The target is a RidA family protein from Agromyces tardus: MGGQVPSPVGFPGDATVRRIADVTITIDTASVDEGGRFVHADDAVAQLCLALVRLEAELTARGLGLSDVVRMRVLAVDPNEAAELADLALERFQPIGAAPEIRCLHVGRMTSPGMLVALSADVTDTTLDREPDESDHEPKD

The starting binder is an antibody Fv, with heavy-chain and light-chain variable domains: VH: EVQLQQSGAELVKPGASVKLSCTASGFPFDLTFQHWVKQRPEQGLEWIGRIFLYSGRTRYDPKFQGKATITADTSSNSAYLQVSSLTSEDTAVYYCARIGLASTQLGYWGQGTSVTVSS VL: DIQMTQTTSSLSASLGDRVTISCRASQDIYGPLNWYQQKPDGTVKLLIYYADELQSGVPSRFSGSGSGTDYSLTISNLEQEDVATYFCQQQVQSTFTFGGGTKLEIK

Here is the predicted structure of the unmutated complex.
């Protein structure tokens, strides 16, 4: 409940408690419509764009933004497309001055026929860094 | 409300070029594909190509490579189709469309622009 | 490349009829198969996406079905406003491909 979050993993300079802080969460997105169905089969650019839109939506729902992404993995079926897709993904971060680490990973198969790309992003959730500000608003229970 | 408003009808001579415009309102511009579709009189719909408005990257049906050029201007929320070296086979209605990236429920179409190529 | 074939180019039916329009792909489709309506004035709108999902605002008398290579659009209670040409469409490998269209008229 309450008050005390069990913490932490040891980091350089770690002491502790952490109000840390730095809780890293992972958000995975793919080319899925509002009804949860895979769309844009065999269109890697459209799939990447939708995965990015969904990533931004998940971040926004958590009170976060693209600036909170520290690493992103572009999972691609075709290694010849992976670099172009990673470059396109990086273009989304440039206007806000963000520079997450982006890696391209080749995968042999995706979960749906025609799925060519998916994203996995590691995000620092700074909203968990706050002291239990929820003491102003109770968490439930 | 989302609307796609296209430029007015064109009467042009063979060999010339024409540039058609499509302006969107009520919709964010940057993470959207805007498409162009051709329909000759009494014929079906033919996909010409699309532009990813965020990056300016285009894709075309092979038969329109070199014939059609799609561009965009993000500051005016507009996309353009230029058709070059016009012949009578280019006489058609040209539609712009957005197909929703996050869902197909946002499939919006412009009203069409009639282009007539005559001597 | 995948071709979409609508073998019936024109169809006449009476008000109240149940009408089915067919569309065949040249090979299996893994992505969405969509249906569009083009009214006589040229207005085009999306009716069905992902083979069987009804677009918001479209009357429930429209429905879609199919998988693999064979797809159909059904109008269960034909009304005068349904006079239009109907196109199937799929998206594969960064290209869009339309069927040739089926023109629906009232007898």
């Amino acid at each position: 409940m309450g008050g005390q979050v069990p913490s932490p993993v040891g980091f350089p300079g770690d002491a502790t408690v952490r109000r840390i802080a730095d809780v890293t969460i992972t958000i995975d997105t793919a080319s899925v419509d509002e009804g949860g169905r895979f769309v844009h089969a065999d269109d890697a650019v459209a799939q990447l764009c939708l995965a990015l839109v969904r990533l931004e939506a998940e971040l926004t729902a958590r009170g976060l933004g693209l600036s909170d992404v520290v690493r992103m993995r572009v999972l691609a079926v075709d290694p010849n497309e992976a670099a172009e897709l990673a470059d396109l993904a990086l273009e989304r971060f440039q206007p806000i001055g963000a520079a997450p680490e982006i890696r391209c990973l080749h995968v042999g198969r995706m979960t749906s026929p025609g799925m060519l790309v998916a994203l996995s992003a590691d995000v620092t959730d700074t909203t968990l860094d706050r002291e239990p500000d929820e003491s102003d608003h109770e968490p439930k229970d | 409300e989302v609307q796609l408003q296209q430029s007015g009808a064109e009467l042009v001579k063979p060999g010339a070029s024409v540039k058609l415009s499509c302006t969107a309102s009520g919709f964010p511009f940057d993470l959207t594909f805007q498409h162009w579709v051709k329909q000759r009189p009494e014929q079906g719909l033919e996909w010409i190509g699309r532009i990813f408005l965020y990056s300016g990257r285009t894709r075309y049906d092979p038969k329109f490579q070199g014939k059609a050029t799609i561009t965009a201007d993000t500051s005016s929320n507009s996309a353009y189709l230029q058709v070059s070296s016009l012949t009578s086979e280019d006489t058609a209605v040209y539609y712009c469309a957005r197909i929703g990236l996050a869902s197909t429920q946002l499939g919006y179409w412009g009203q069409g622009t009639s282009v007539t190529v005559s001597s | 490349d995948i071709q979409m074939t609508q073998t019936t180019s024109s169809l006449s039916a009476s008000l109240g009829d149940r009408v089915t329009i067919s569309c065949r792909a040249s090979q299996d489709i893994y992505g969405p198969l969509n249906w569009y309506q083009q009214k006589p004035d040229g207005t085009v709108k999306l009716l069905i996406y992902y083979a069987d999902e009804l677009q918001s605002g479209v009357p429930s008398r429209f429905s879609g079905s199919g998988s693999g290579t064979d797809y159909s659009l059904t109008i269960s209670n034909l009304e005068q406003e349904d006079v239009a040409t109907y196109f199937c469409q799929q998206q594969v490998q960064s290209t869009f491909t339309f069927g040739g269209g089926t023109k629906l008229e009232i007898k």

The target site combines a helical surface, bearing nonpolar Val45, Ala46, Cys49, Leu50, Val53 and Leu88, with polar loops that include Arg37, His40, Asp42 and Asp43. Numbering is sequential along each chain, not by an antibody scheme. All structures are computer models, and binding effects are predicted from them rather than measured. Each trial makes swaps in the parent, the best design so far.

## Trial 1: Three large side chains

Heavy-chain Arg50 forms a salt bridge with target Asp43, heavy-chain Phe52 touches target Cys49 and Leu88, and light-chain Tyr50 meets target Arg37. Do Arg50 to Lys, Phe52 to Pro and Tyr50 to Val make a poorer binder?

Yes, a far poorer one is predicted. No reliable bound arrangement emerges, so contacts cannot explain why.

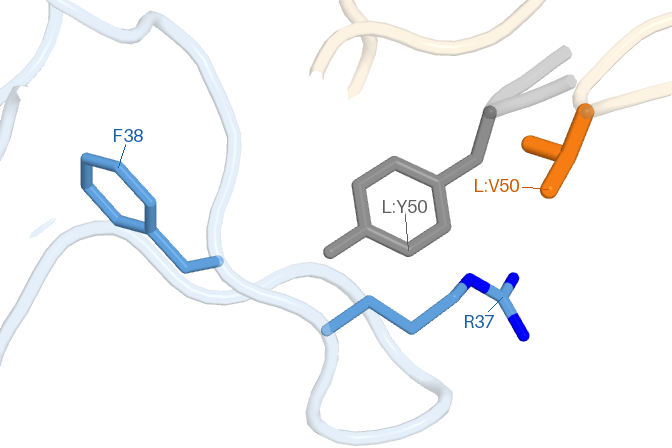
Light-chain Tyr50 to Val, with the old side chain gray, the new one orange, and target Arg37 and Phe38 blue. Each close-up shows one of several predicted models, with close polar atoms joined by dashes; the discussion ignores those that don't recur across predictions.

## Trial 2: Trimming both chains

Heavy-chain Leu101 touches target Ala46, Cys49 and Leu50, while light-chain Gln91 and Ser94 hydrogen-bond to target Asp43. Are Leu101 to Val, Gln91 to Ala and Ser94 to Ala bad news?

No, predicted binding is about the same, and the parent stays. Val101 keeps a backbone hydrogen bond to target His40. Both alanines give up their bonds, but the binder shifts, and fresh contacts elsewhere may compensate.

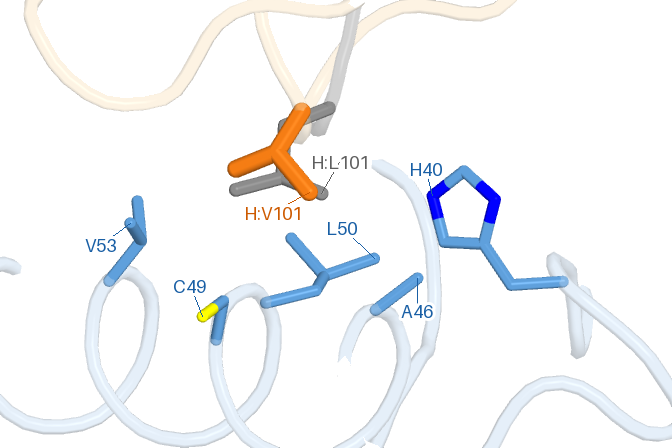
Heavy-chain Leu101 to Val beside target His40, Cys49 and Leu50.

## Trial 3: Two serines

Heavy-chain Ser55 only grazes target Leu88 and Glu91, and light-chain Ser94 bonds to target Asp43. What's the verdict on Ser55 to Leu with Ser94 to Ala?

Favourable: predicted binding improves, and both swaps carry forward. Leu55 rests against Leu88 and Glu91, while Ala94 still touches Asp43. Leucine plausibly fills space that serine leaves empty, though neither swap is tested alone.

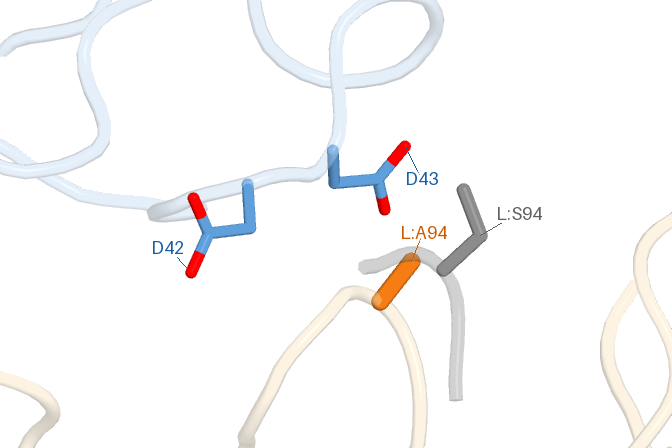
Light-chain Ser94 to Ala beside target Asp42 and Asp43.

## Trial 4: Nitrogen-bearing rings

Heavy-chain Tyr54 hydrogen-bonds to target Arg92, and heavy-chain Leu101 covers target Cys49, Leu50 and Val53. Should Tyr54 to Trp with Leu101 to His keep, gain or lose binding?

It is expected to lose binding. Trp54 touches target Arg92 and Pro95 without that hydrogen bond. His101 retains only Val53 and loses the backbone bond to target His40, perhaps because a polar ring fits this greasy patch poorly.

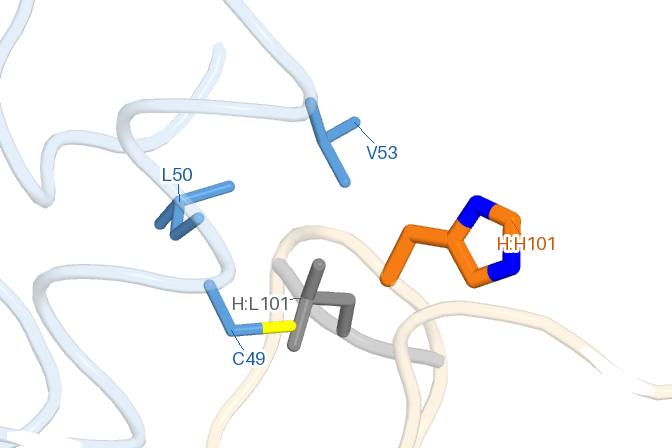
Heavy-chain Leu101 to His beside target Cys49, Leu50 and Val53.

## Trial 5: A charge and a branch

Heavy-chain Phe52 sits against target Cys49, and heavy-chain Leu55 against target Leu88 and Glu91. Is Phe52 to Arg with Leu55 to Ile worse than the parent?

Yes, it is predicted to be far worse. The binder has no dependable placement, so the cost of burying arginine's charge is only a possible explanation.

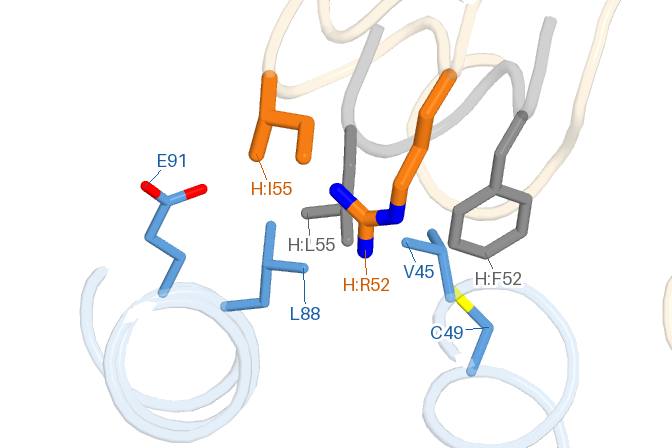
Heavy-chain Phe52 to Arg and Leu55 to Ile, with target Val45, Cys49, Leu88 and Glu91.

## Trial 6: Polar light-chain swaps

Light-chain Tyr50 and Ala94 touch target Arg37 and Asp43, respectively. Would a colleague be justified in expecting weaker binding from Tyr50 to Gln with Ala94 to Thr?

Yes, the prediction agrees. Both new residues keep the same partners, so the contacts leave the drop unexplained.

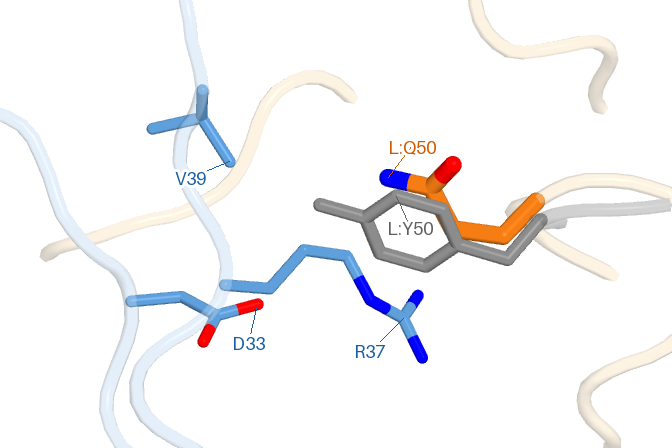
Light-chain Tyr50 to Gln beside target Asp33, Arg37 and Val39.

## Trial 7: Two charges and a ring

Heavy-chain Arg50 and light-chain Glu53 pair with target Asp43 and Arg37, while heavy-chain Phe52 touches target Cys49. Do Arg50 to Ile, Phe52 to Asn and Glu53 to Trp give a poorer binder?

Yes, much poorer by computation, with no trustworthy bound structure. The replacements cannot form either salt bridge, which may contribute.

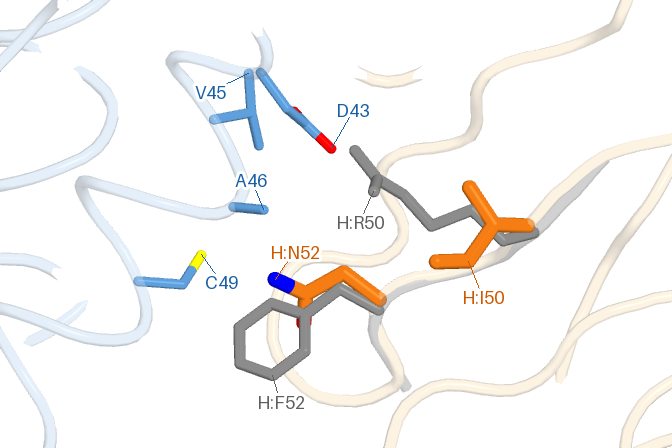
Heavy-chain Arg50 to Ile and Phe52 to Asn, laid onto the parent's pose, near target Asp43 and Cys49.

## Trial 8: Branched side chains

Heavy-chain Phe52 and Leu101 both meet target Cys49, with Leu101 also reaching target Leu50 and Val53. Do Phe52 to Ile and Leu101 to Val spell trouble?

No, predicted binding rises sharply, and this becomes the parent. Ile52 contacts target Val45, Ala46 and Cys49, while Val101 keeps Cys49, Val53 and the backbone bond to target His40. Compact nonpolar groups may seat the helix more snugly, but the credit belongs to the pair.

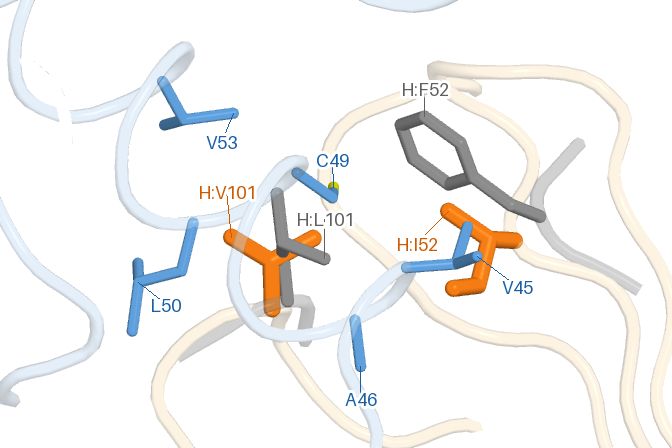
Heavy-chain Phe52 to Ile and Leu101 to Val around target Val45, Ala46, Cys49 and Val53.

## Trial 9: An aromatic on each chain

Heavy-chain Arg57 lies against target Val45 and Leu88 and forms a salt bridge with target Glu91. Light-chain Val92 has no consistent partner. What's the verdict on Arg57 to Phe with Val92 to Tyr?

Unfavourable, with far weaker modelled binding. Phe57 keeps the nonpolar contacts without the bridge, and Tyr92 hydrogen-bonds to the target backbone at Ala41 and Pro113. Heavy-chain Tyr54 and Ala102 lose contacts, suggesting that accommodating these rings disturbs the fit elsewhere.

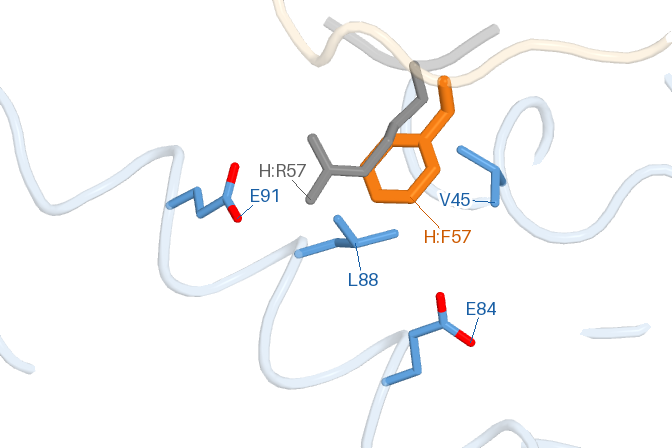
Heavy-chain Arg57 to Phe beside target Val45, Leu88 and Glu91.

## Trial 10: Phenylalanine with glycine

Heavy-chain Arg57 contacts target Val45, Leu88 and Glu91, and light-chain Gln93 touches target Asp42. Will Arg57 to Phe with Gln93 to Gly keep, gain or lose binding?

It is expected to keep it, and the parent stays. Phe57 again covers Val45 and Leu88, while Gly93 merely brushes the target. The Glu91 bridge looks dispensable, casting suspicion on light-chain Tyr92 in the previous trial.

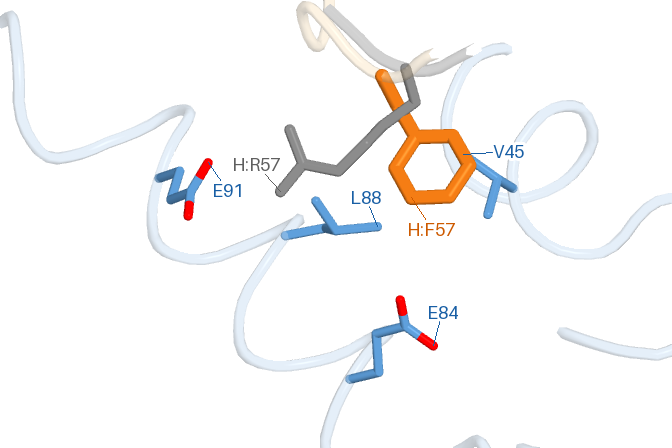
Heavy-chain Arg57 to Phe among target Val45, Glu84, Leu88 and Glu91.

## Trial 11: A hydroxyl and a proline

Light-chain Tyr50 leans on target Arg37, and light-chain Ala94 on target Asp43. Does Tyr50 to Phe with Ala94 to Pro bind worse than the parent?

Yes, according to the prediction. Phe50 still meets Arg37, but Pro94 has no lasting contact. Proline may constrain the loop awkwardly, although the missing hydroxyl could also matter.

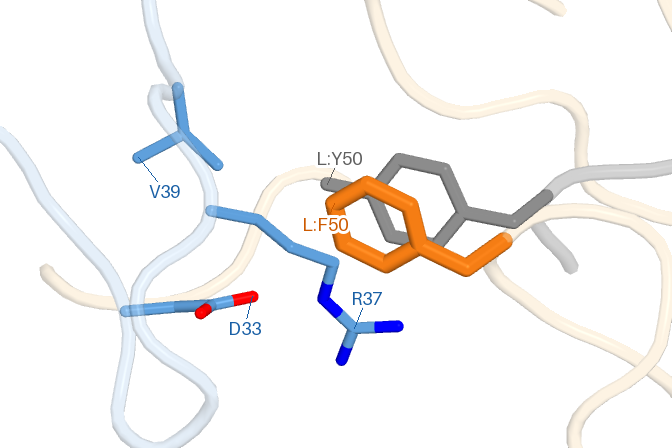
Light-chain Tyr50 to Phe beside target Asp33, Arg37 and Val39.

## Trial 12: Facing the aspartates

Heavy-chain Arg50 pairs with target Asp43, and light-chain Gln93 touches target Asp42. Suppose a colleague expects Arg50 to Tyr with Gln93 to Leu to weaken binding: does that hold up?

Yes, computed binding falls steeply. Tyr50 hydrogen-bonds to Asp43, and Leu93 scarcely reaches Asp42. A neutral hydroxyl is probably a poor substitute for a positive charge beside this acidic loop.

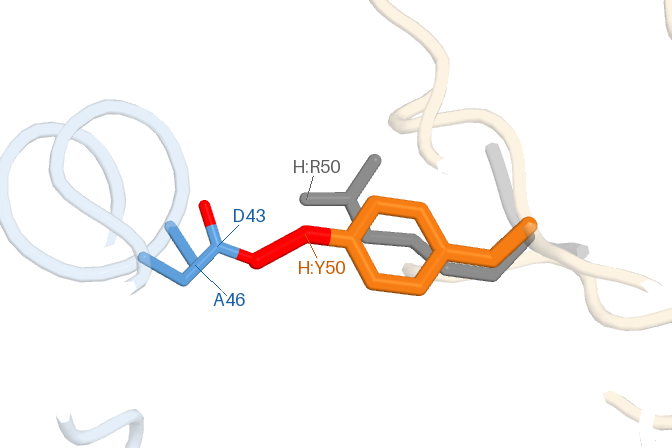
Heavy-chain Arg50 to Tyr beside target Asp43 and Ala46.

## Trial 13: Across three loops

Heavy-chain Tyr54 lies along the target helix and hydrogen-bonds to target Glu56 and Arg92. Heavy-chain Ala102 touches target Asp33 and Leu50, and light-chain Tyr30 bonds to target Asp42. Do Tyr54 to Arg, Ala102 to Leu and Tyr30 to His make a poorer binder?

Yes, a much poorer one in the model. Arg54 puts positive charge near Arg92, likely causing repulsion. Leu102 keeps only Leu50, and His30 disengages, so several losses may add up.

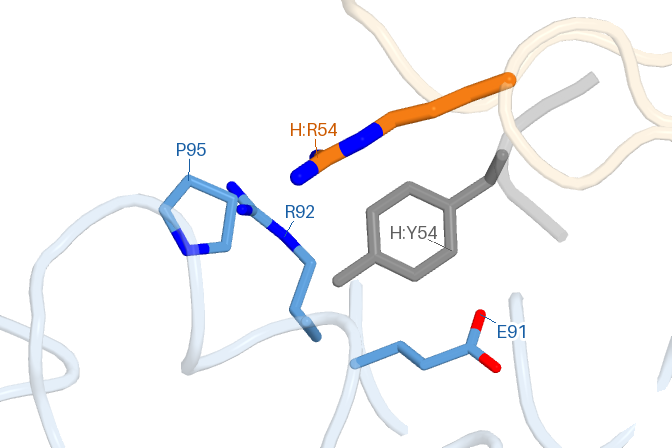
Heavy-chain Tyr54 to Arg near target Glu91, Arg92 and Pro95, with the parent laid onto the new pose.

## Trial 14: Two rings and a glycine

Heavy-chain Ala102 meets target Asp33 and Leu50, heavy-chain Arg57 meets target Val45, Leu88 and Glu91, and light-chain Gln93 meets target Asp42. Are Ala102 to Tyr, Arg57 to Phe and Gln93 to Gly bad news?

No, good news: predicted binding rises, and all three carry forward. Tyr102 keeps alanine's partners and adds target Glu34, Val53 and Arg54. The other two swaps are neutral together in trial 10, so the gain points to tyrosine, probably because its ring spans loop and helix.

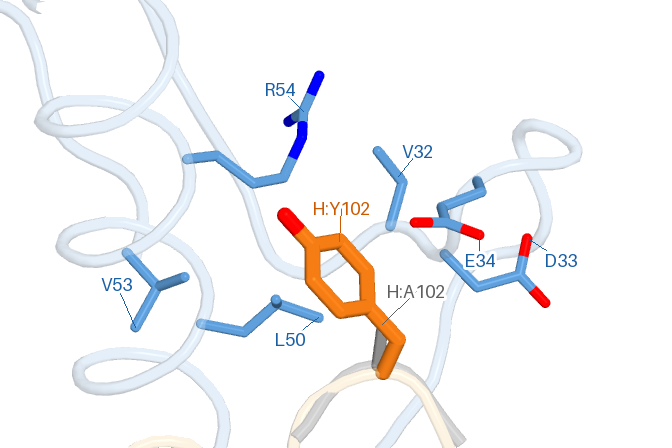
Heavy-chain Ala102 to Tyr among target Asp33, Glu34, Leu50, Val53 and Arg54.

## Trial 15: Three hydroxyls

Heavy-chain Phe57 covers target Val45 and Leu88. Light-chain Pro32 has no regular partner, and light-chain Gln91 bonds to target Asp43. What's the verdict on Phe57 to Tyr, Pro32 to Tyr and Gln91 to Ser?

Unfavourable, with weaker predicted binding. Tyr57 adds a hydrogen bond to target Glu84, and Tyr32 one to the backbone of target Phe38, but Ser91 loses Asp43. The new bonds may not repay the cost of shedding water.

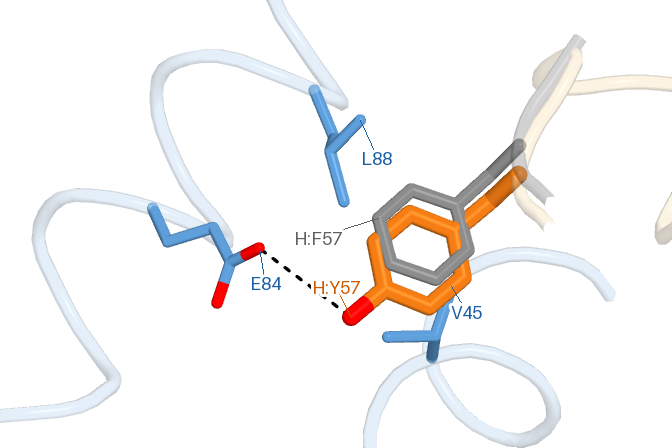
Heavy-chain Phe57 to Tyr beside target Val45, Glu84 and Leu88.

## Trial 16: One smaller, one larger

Heavy-chain Ser103 skims target His40, and light-chain Val92 makes no persistent contact. Should Ser103 to Gly with Val92 to Tyr keep, gain or lose binding?

A large loss is predicted. Gly103 still skims His40, and Tyr92 again bonds to target Ala41 and Pro113. Meanwhile, light-chain Gln91 loses target Asp43, and heavy-chain Tyr54 and Leu55 lose some helix contact. As in trial 9, the bulky tyrosine may unsettle the wider interface, though it is never tested alone.

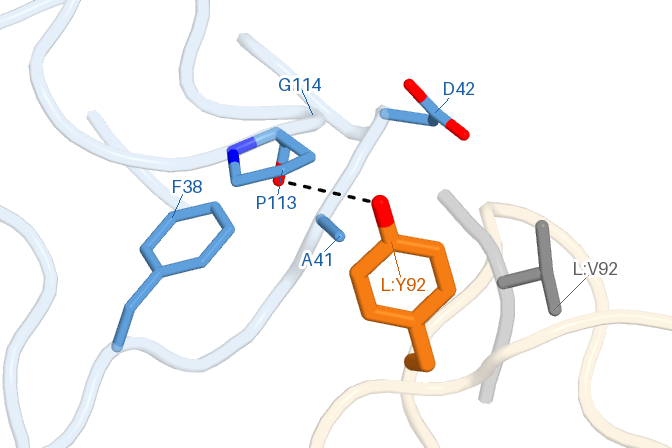
Light-chain Val92 to Tyr near target Ala41, Asp42 and Pro113, with the parent laid onto the new pose.

## What this target wants

The best design comes from trial 14 and is predicted to bind far better than the start, with a confidently modelled interface: VH: EVQLQQSGAELVKPGASVKLSCTASGFPFDLTFQHWVKQRPEQGLEWIGRIILYLGFTRYDPKFQGKATITADTSSNSAYLQVSSLTSEDTAVYYCARIGVYSTQLGYWGQGTSVTVSS VL: DIQMTQTTSSLSASLGDRVTISCRASQDIYGPLNWYQQKPDGTVKLLIYYADELQSGVPSRFSGSGSGTDYSLTISNLEQEDVATYFCQQQVGATFTFGGGTKLEIK

It carries heavy-chain Phe52 to Ile, Ser55 to Leu, Arg57 to Phe, Leu101 to Val and Ala102 to Tyr, plus light-chain Gln93 to Gly and Ser94 to Ala.

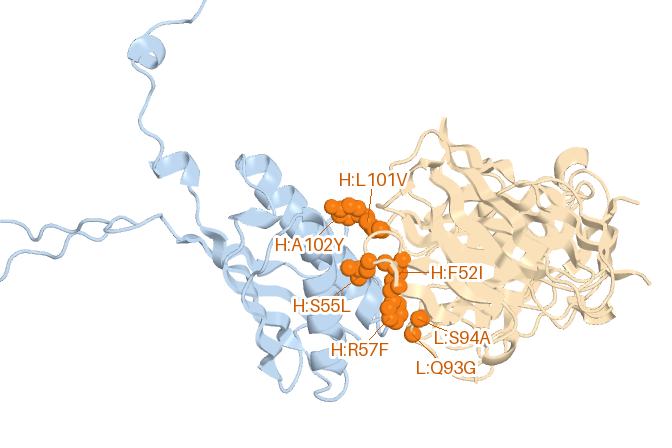
The final complex, with the target pale blue, the binder pale orange and changed side chains as orange spheres.

The predictions favor a nonpolar heavy-chain core against the target's helices. Compact Ile52 and Val101 flank target Cys49, with Leu55 nearby and Phe57 over target Val45 and Leu88. Tyrosines suit the mixed surfaces around it: heavy-chain Tyr54 bonds to target Glu56 and Arg92, and heavy-chain Tyr102 reaches from target Asp33 to Arg54.

At the target's loops, they favor complementary polar partners: heavy-chain Arg50 and light-chain Gln91 for Asp43, light-chain Tyr50 and Glu53 for Arg37, and the backbone of heavy-chain Val101 for His40.

Because swaps come in groups, the warnings are inferences. In the heavy chain, the predictions discourage replacing Arg50, putting proline or polar residues at 52, positive charge at 54 or histidine at 101. In the light chain, they discourage replacing Tyr50 or putting tyrosine at 92, even though the latter adds hydrogen bonds.